The target is an excisionase family protein from Actinomycetes that contains a DNA binding domain. The binder is a 122-residue nanobody, and residues are numbered sequentially along each chain, not by an antibody scheme.

Target sequence: MTRRAGTQGAASEAGTARAVKVEALWTVQDVSSYLGVPACTVYAWRSAGTGPPGRLVGRRLRYRPEDVLEWVDQLPTAVVS

Starting nanobody: QVQLQESGGGLVQAGGSLRLSCTTSGFTSSINIVSWFRQAPGEEREFVGAIPWSRDITYYADSVKGRFTISRDNAKNTFYLQMNSLKTEDTAVYYCAALRIDLEEQKKIYYWGQGTQVTVSS

The site on the target includes a largely nonpolar patch (W26, Y34, L35, P65, L69), a second around W45 and W71, and a helix that runs through V72 and D73 into the loop from L75 to V80. All structures and effects on binding here are computed predictions, not measurements. Each mutant is built on, and compared with, the current lead, which at first is the starting nanobody. Changes always refer to the binder.

## Mutant 1

Q: In CDR2, Y59 rests against target W26, P65 and L69. Would Y59G be predicted to bind less well than the current lead?

A: Yes, less well, and no reliable pose emerges. Glycine probably leaves this nonpolar patch uncovered.

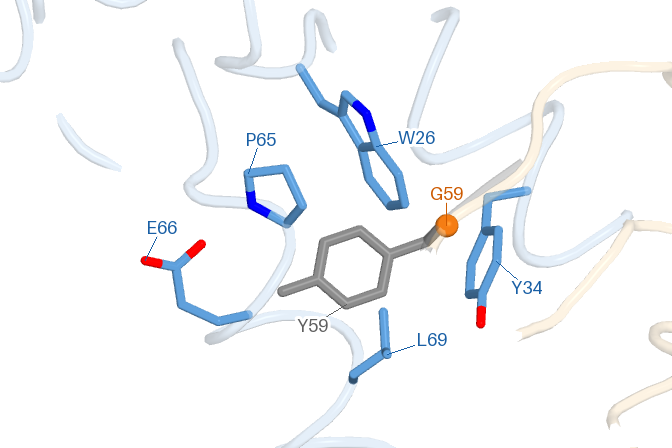
Y59G is overlaid on the lead's pose near target W26, P65 and L69, with the old side chain gray, the new residue orange and the target blue. Here and below, any dashes link polar atoms that lie close in one sampled model; a bond that most other predictions lack is treated as absent in the text.

## Mutant 2

Q: Binder D56 has no steady contact, I57 touches target W26, S33 and Y34, and K108 in CDR3 hydrogen bonds to the target backbone at V72, D73, P76 and A78. Do D56G, I57Y and K108P strengthen predicted binding?

A: No, it weakens greatly, with no dependable pose. Proline lacks the amide hydrogen used in backbone pairing, which makes K108P a suspect, though this mutant cannot separate the changes.

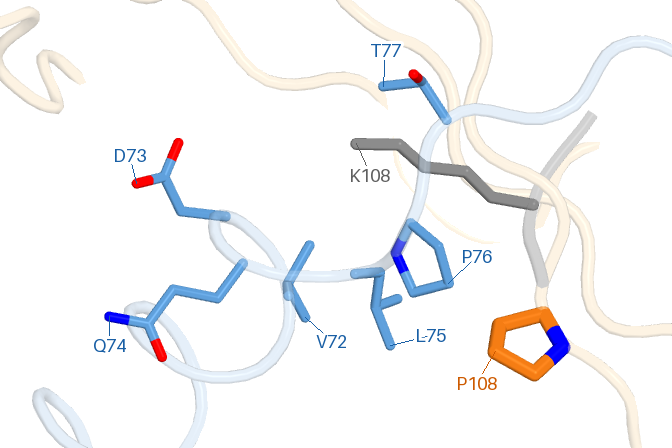
K108P is shown beside target V72 through T77.

## Mutant 3

Q: Binder P52 lies on target S33 and Y34, Q106 meets target T50, and K108 holds the target's helix end and loop. Should I prioritize P52D with Q106S and K108Y?

A: No, predicted binding falls sharply and the pose is uncertain. A charge against the target's Y34 ring and the loss of the lysine's amino group could both contribute.

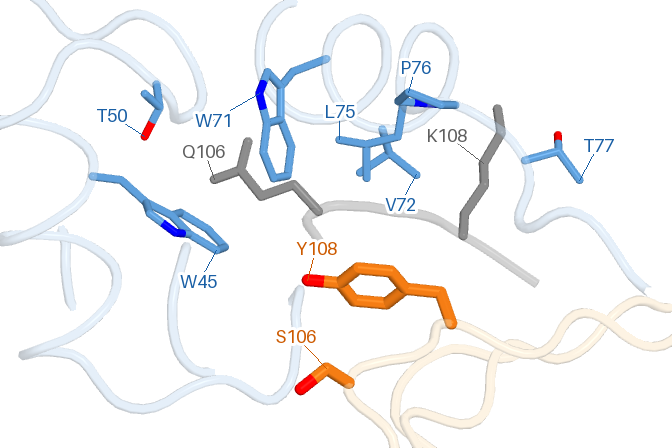
K108Y and Q106S are overlaid on the lead's pose near target W45, T50, V72 and L75.

## Mutant 4

Q: In CDR1, N32 hydrogen bonds to the backbone of target L35 and G36, while binder K108 and I109 both meet the target loop at A78. Identify the impact of N32A, K108F and I109D.

A: Computed binding strength drops steeply, and the binder cannot be placed reliably. The combination removes hydrogen-bonding side chains and makes a nonpolar contact charged, any of which may matter.

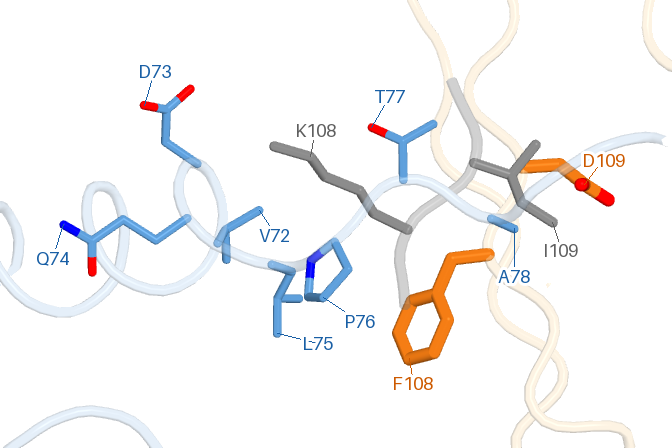
K108F and I109D are overlaid on the lead's pose beside target V72 through A78.

## Mutant 5

Q: Binder P52 sits against target S33 and Y34. Would P52W be expected to bind less well than the current lead?

A: Yes, less well, with no trustworthy pose. Tryptophan is probably too bulky where CDR2 approaches the target helix.

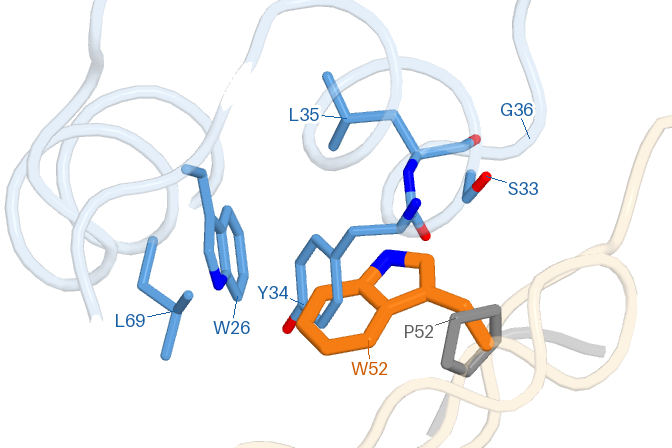
P52W is overlaid on the lead's pose near target S33, Y34 and L35.

## Mutant 6

Q: Binder I57 and Y59 share target W26, and I101 in CDR3 touches target L35. Do I57H, Y59K and I101V bring about stronger predicted binding?

A: No, it weakens, and the pose is unresolved. Polar or charged side chains may suit the W26 patch poorly, although the shorter valine could also play a part.

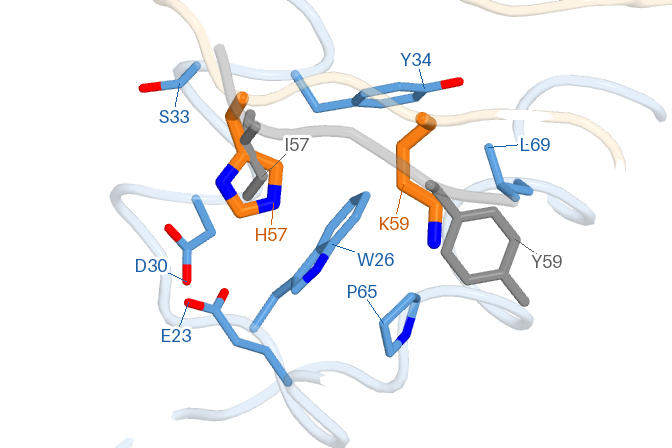
I57H and Y59K are shown with target W26, Y34, P65 and L69.

## Mutant 7

Q: In CDR3, Q106 leans on target T50. Should I prioritize Q106F when choosing binders to make?

A: There is no particular reason to, as predicted binding is about the same, and the starting nanobody remains the lead. The ring keeps target T50 and reaches W45, W71 and L75, while binder K107 loses target P76. The gains and the loss may offset each other, so touching more residues need not help.

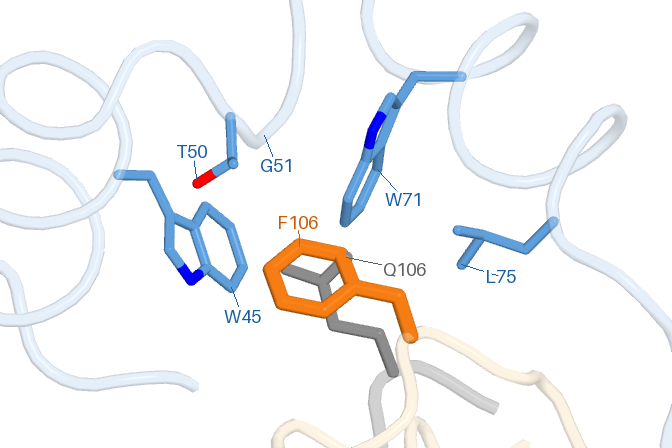
Q106F is shown among target W45, T50, W71 and L75.

## Mutant 8

Q: In CDR3, L103 lies against target V37 and W45. Identify the impact of L103P on binding.

A: Predicted binding strength increases, and this mutant becomes the current lead. The leucine's packing gives way to a hydrogen bond between the proline's backbone and target W45. Proline restricts the backbone and may hold the loop in a shape that presents its carbonyl to the tryptophan.

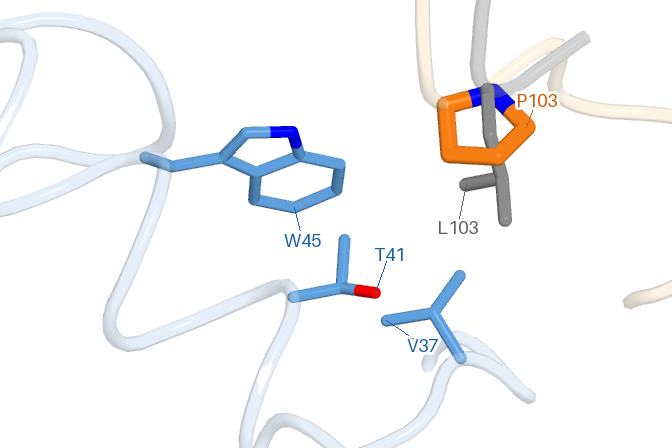
L103P is shown with target V37, T41 and W45.

## Mutant 9

Q: Binder I101 contacts target L35. Would I101F be predicted to bind less well than the current lead?

A: Yes, less well. The ring leaves target L35 for V37, W45, W71 and L75, while binder Q106 loses target W45, which it touches in this lead, and binder K107 loses target P76. The larger side chain seems to displace its CDR3 neighbors.

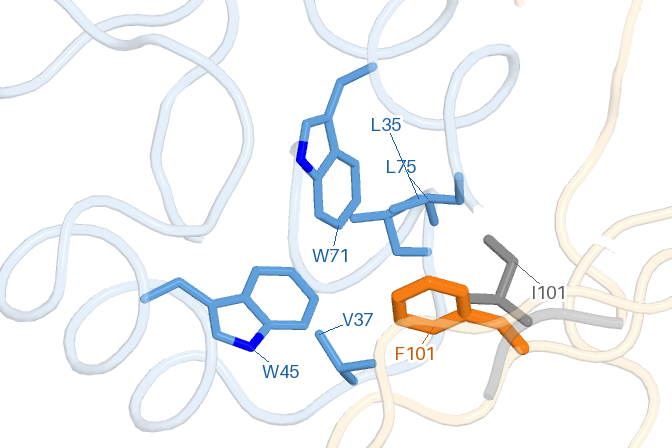
I101F is shown among target L35, V37, W45, W71 and L75.

## Mutant 10

Q: Binder L99 grazes target V72, I101 meets target L35, and Q106 touches target W45 and hydrogen bonds to T50. Do L99I, I101V and Q106A yield stronger modelled binding?

A: No, it becomes much weaker, without a credible pose. Trimming positions 101 and 106 together may leave CDR3 underpacked, but no single change can be blamed.

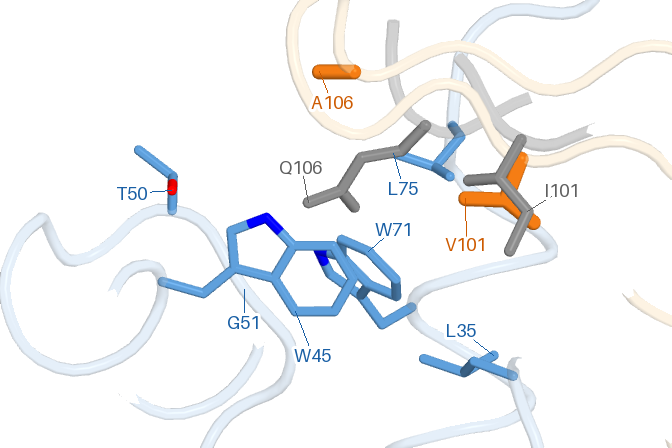
Q106A and I101V are shown near target L35, W45, T50 and W71.

## Mutant 11

Q: Binder I33 covers target Y34 and L35, Y59 now touches target P65 and L69, and binder Y110 has no lasting contact. Should I prioritize I33V with Y59V and Y110D?

A: Not especially, since predicted binding is essentially unchanged, and the lead stays. In a shifted pose, V33 keeps only target Y34, V59 meets target W26, Y34 and L69, and D110 has no steady partner. Binder Q106 loses target W45. Unlike glycine, valine at 59 may retain enough nonpolar surface, at least in this combination.

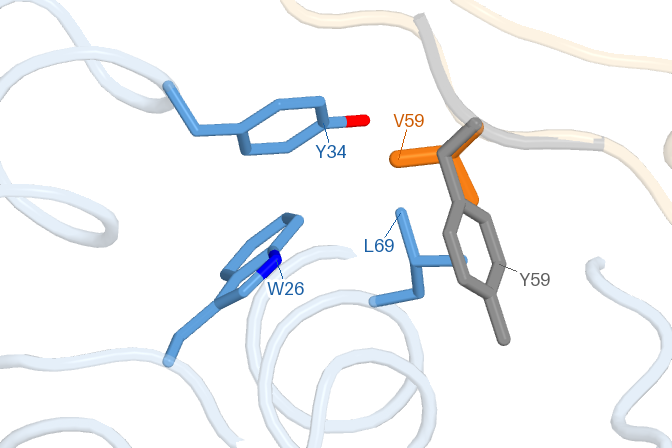
Y59V is shown near target W26, Y34 and L69, with the lead overlaid on the new pose.

## Mutant 12

Q: Binder K108 lies along target L75, hydrogen bonds through its side chain to the backbone of V72, D73 and L75, and pairs backbones with P76 and A78. What is the impact of K108R?

A: Computed binding strength decreases. Arginine adds a salt bridge to target D73 and a hydrogen bond to T77, but the V72 bond disappears and the pose shifts. Lysine's compact amino group probably fits the carbonyls at the helix end better than a broad guanidinium does.

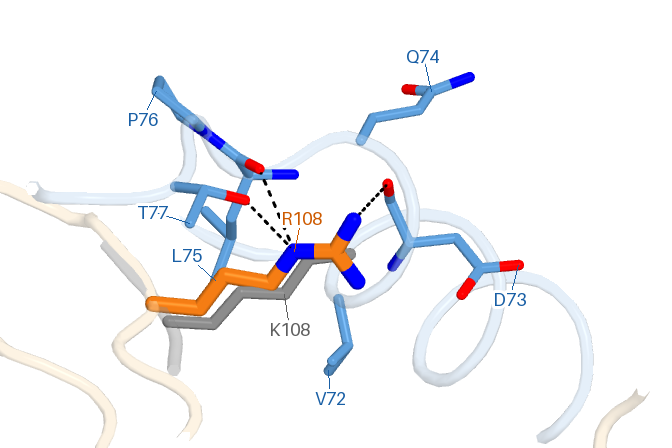
K108R is shown with target V72, D73, L75 and T77.

## Mutant 13

Q: The backbone of binder K108 pairs with target P76 and A78. Would K108P alone be expected to bind less well than the current lead?

A: Yes, far less well, and no convincing pose is found. Proline removes both the amino group and the backbone amide hydrogen, so it likely disrupts both ways this position holds the target.

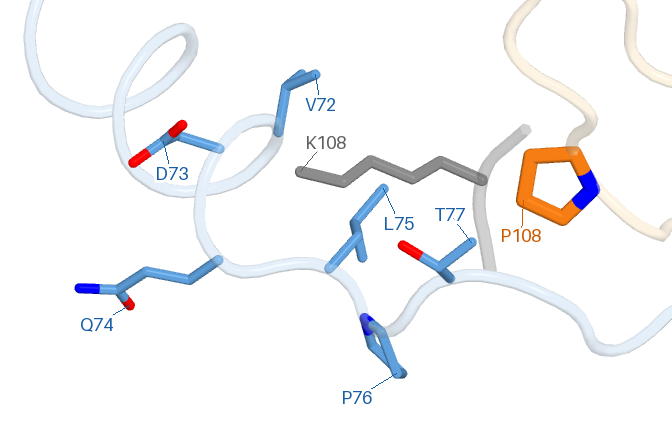
K108P is overlaid on the lead's pose beside target V72 through T77.

## Mutant 14

Q: The side chain of binder K108 reaches target V72, D73 and L75. Does K108G bring about stronger predicted binding?

A: No, it weakens, though less than with proline. Glycine keeps the backbone pairing with target P76 and A78. Binder K107 and I109 lose their contacts there, while Y110 and Y111 reach target V80 and Q106 bonds to the backbone of target G51. The pairing apparently preserves part of the hold, but the new contacts do not replace the lysine.

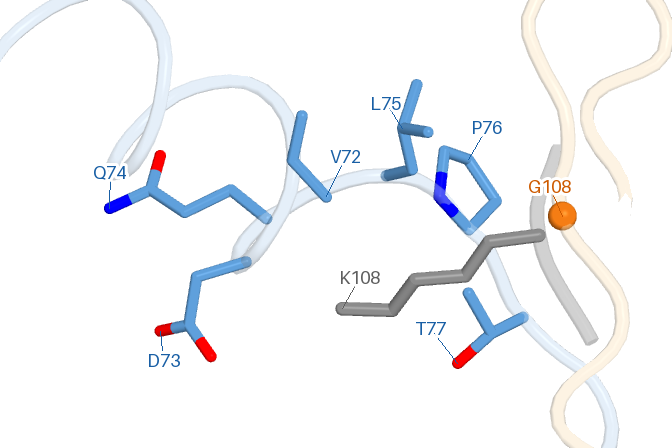
K108G is shown with target V72, D73, L75 and P76.

## Mutant 15

Q: In CDR2, R55 touches target S33 and D56 has no steady partner, while binder Q106 contacts target W45 and hydrogen bonds to T50. Should I prioritize R55G with D56G and Q106L?

A: Yes, predicted binding rises greatly, and all three changes join L103P in the current lead. L106 nestles against target W45, T50 and W71, and G55 only brushes target S33. Binder I101 gains target V72, while N32 loses its bond to target G36. Leucine may fit the tryptophans without the bulk of phenylalanine, and the glycines may relax the CDR2 turn, but their shares cannot be separated.

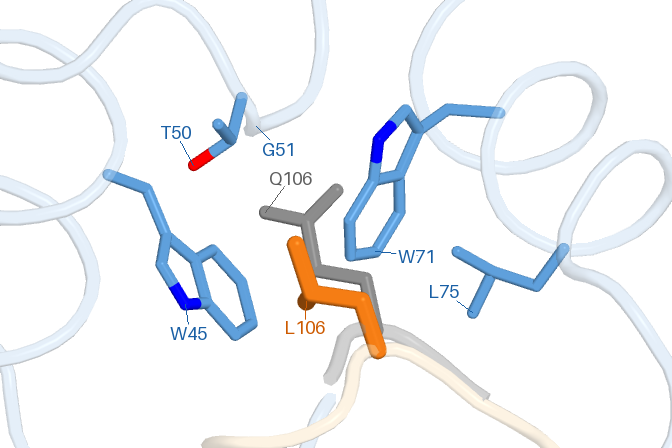
Q106L is shown among target W45, T50 and W71.

## Mutant 16

Q: Binder I57 now touches target W26 and D30, I101 target V72, and I109 target A78. Identify the impact of I57L, I101Y and I109V.

A: Modelled binding strength falls steeply. L57 keeps the same partners, V109 moves to target V80, and Y101 touches target L35, V37 and W45 and bonds to the L35 backbone. Binder N32 regains target G36, but K108 loses its bond to target L75. As with I101F, a ring at 101 may disturb CDR3, although the other changes could contribute.

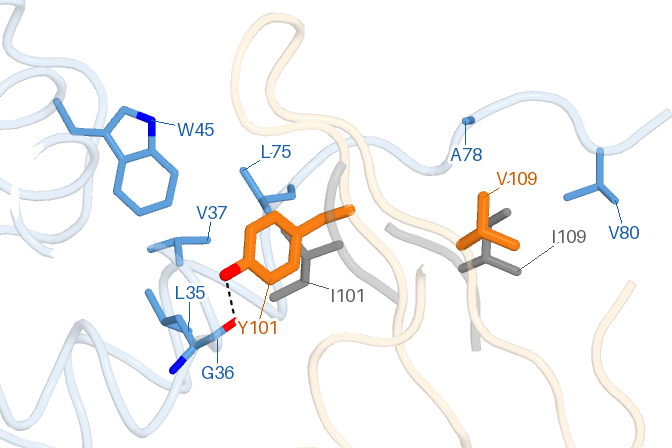
I101Y and I109V are shown with target L35, V37, W45, A78 and V80.

## Mutant 17

Q: Binder G55 skims target S33, K108 bonds to the target's helix end and loop, and I109 rests on target A78. Would G55Q with K108M and I109N be predicted to bind less well than the current lead?

A: Yes, far less well, with no reliable pose. Methionine resembles lysine in shape but cannot donate its hydrogen bonds, a plausible cause alongside the polar replacements at 55 and 109.

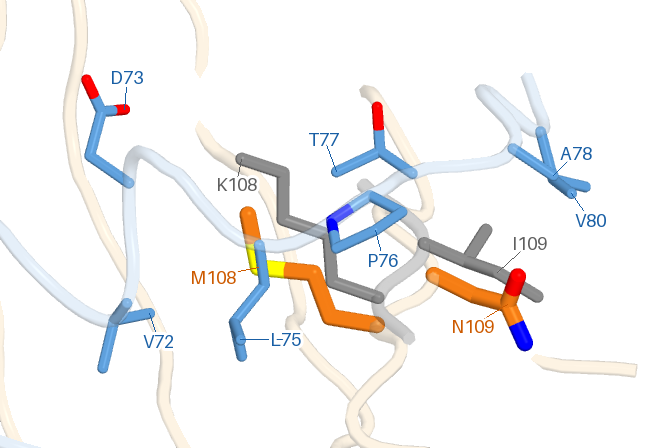
K108M and I109N are shown near target V72, D73, L75 and A78.

## What the target favors

The best design is mutant 15, carrying R55G, D56G, L103P and Q106L. It is predicted to bind far better than the starting nanobody, with moderate confidence in the modelled interface.

Final sequence: QVQLQESGGGLVQAGGSLRLSCTTSGFTSSINIVSWFRQAPGEEREFVGAIPWSGGITYYADSVKGRFTISRDNAKNTFYLQMNSLKTEDTAVYYCAALRIDPEELKKIYYWGQGTQVTVSS

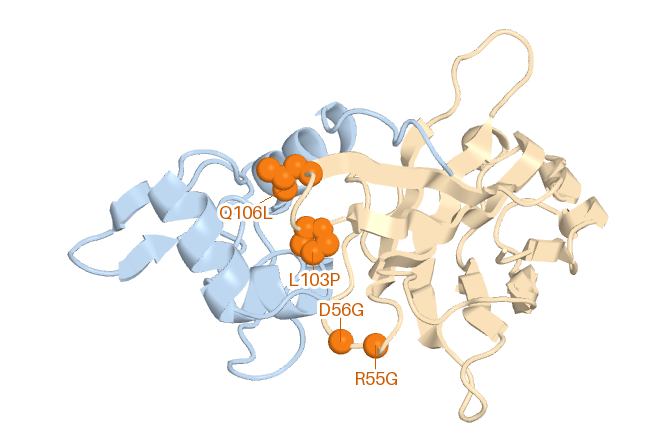
The final complex is shown with the target pale blue, the binder pale orange and the side chains that differ from the start as orange spheres.

The predictions most clearly favor lysine at binder position 108, with its amino group at the carbonyls of target V72, D73 and L75 and its backbone paired with P76 and A78. Elsewhere in CDR3 they favor proline at 103, bonded through its backbone to target W45, and isoleucine over an aromatic ring at 101. Leucine at 106, against target W45 and W71, and glycines at 55 and 56 are supported only as a set.

On the target's W26, Y34 and L69 patch, the predictions favor a compact proline at binder 52 and a nonpolar surface at 59, such as tyrosine's ring. The best design also keeps isoleucines at 33, 57 and 109, though none is tested alone. The computed results argue against replacing K108, especially with proline, adding aromatic bulk at 52 or 101, and stripping the side chain from 59.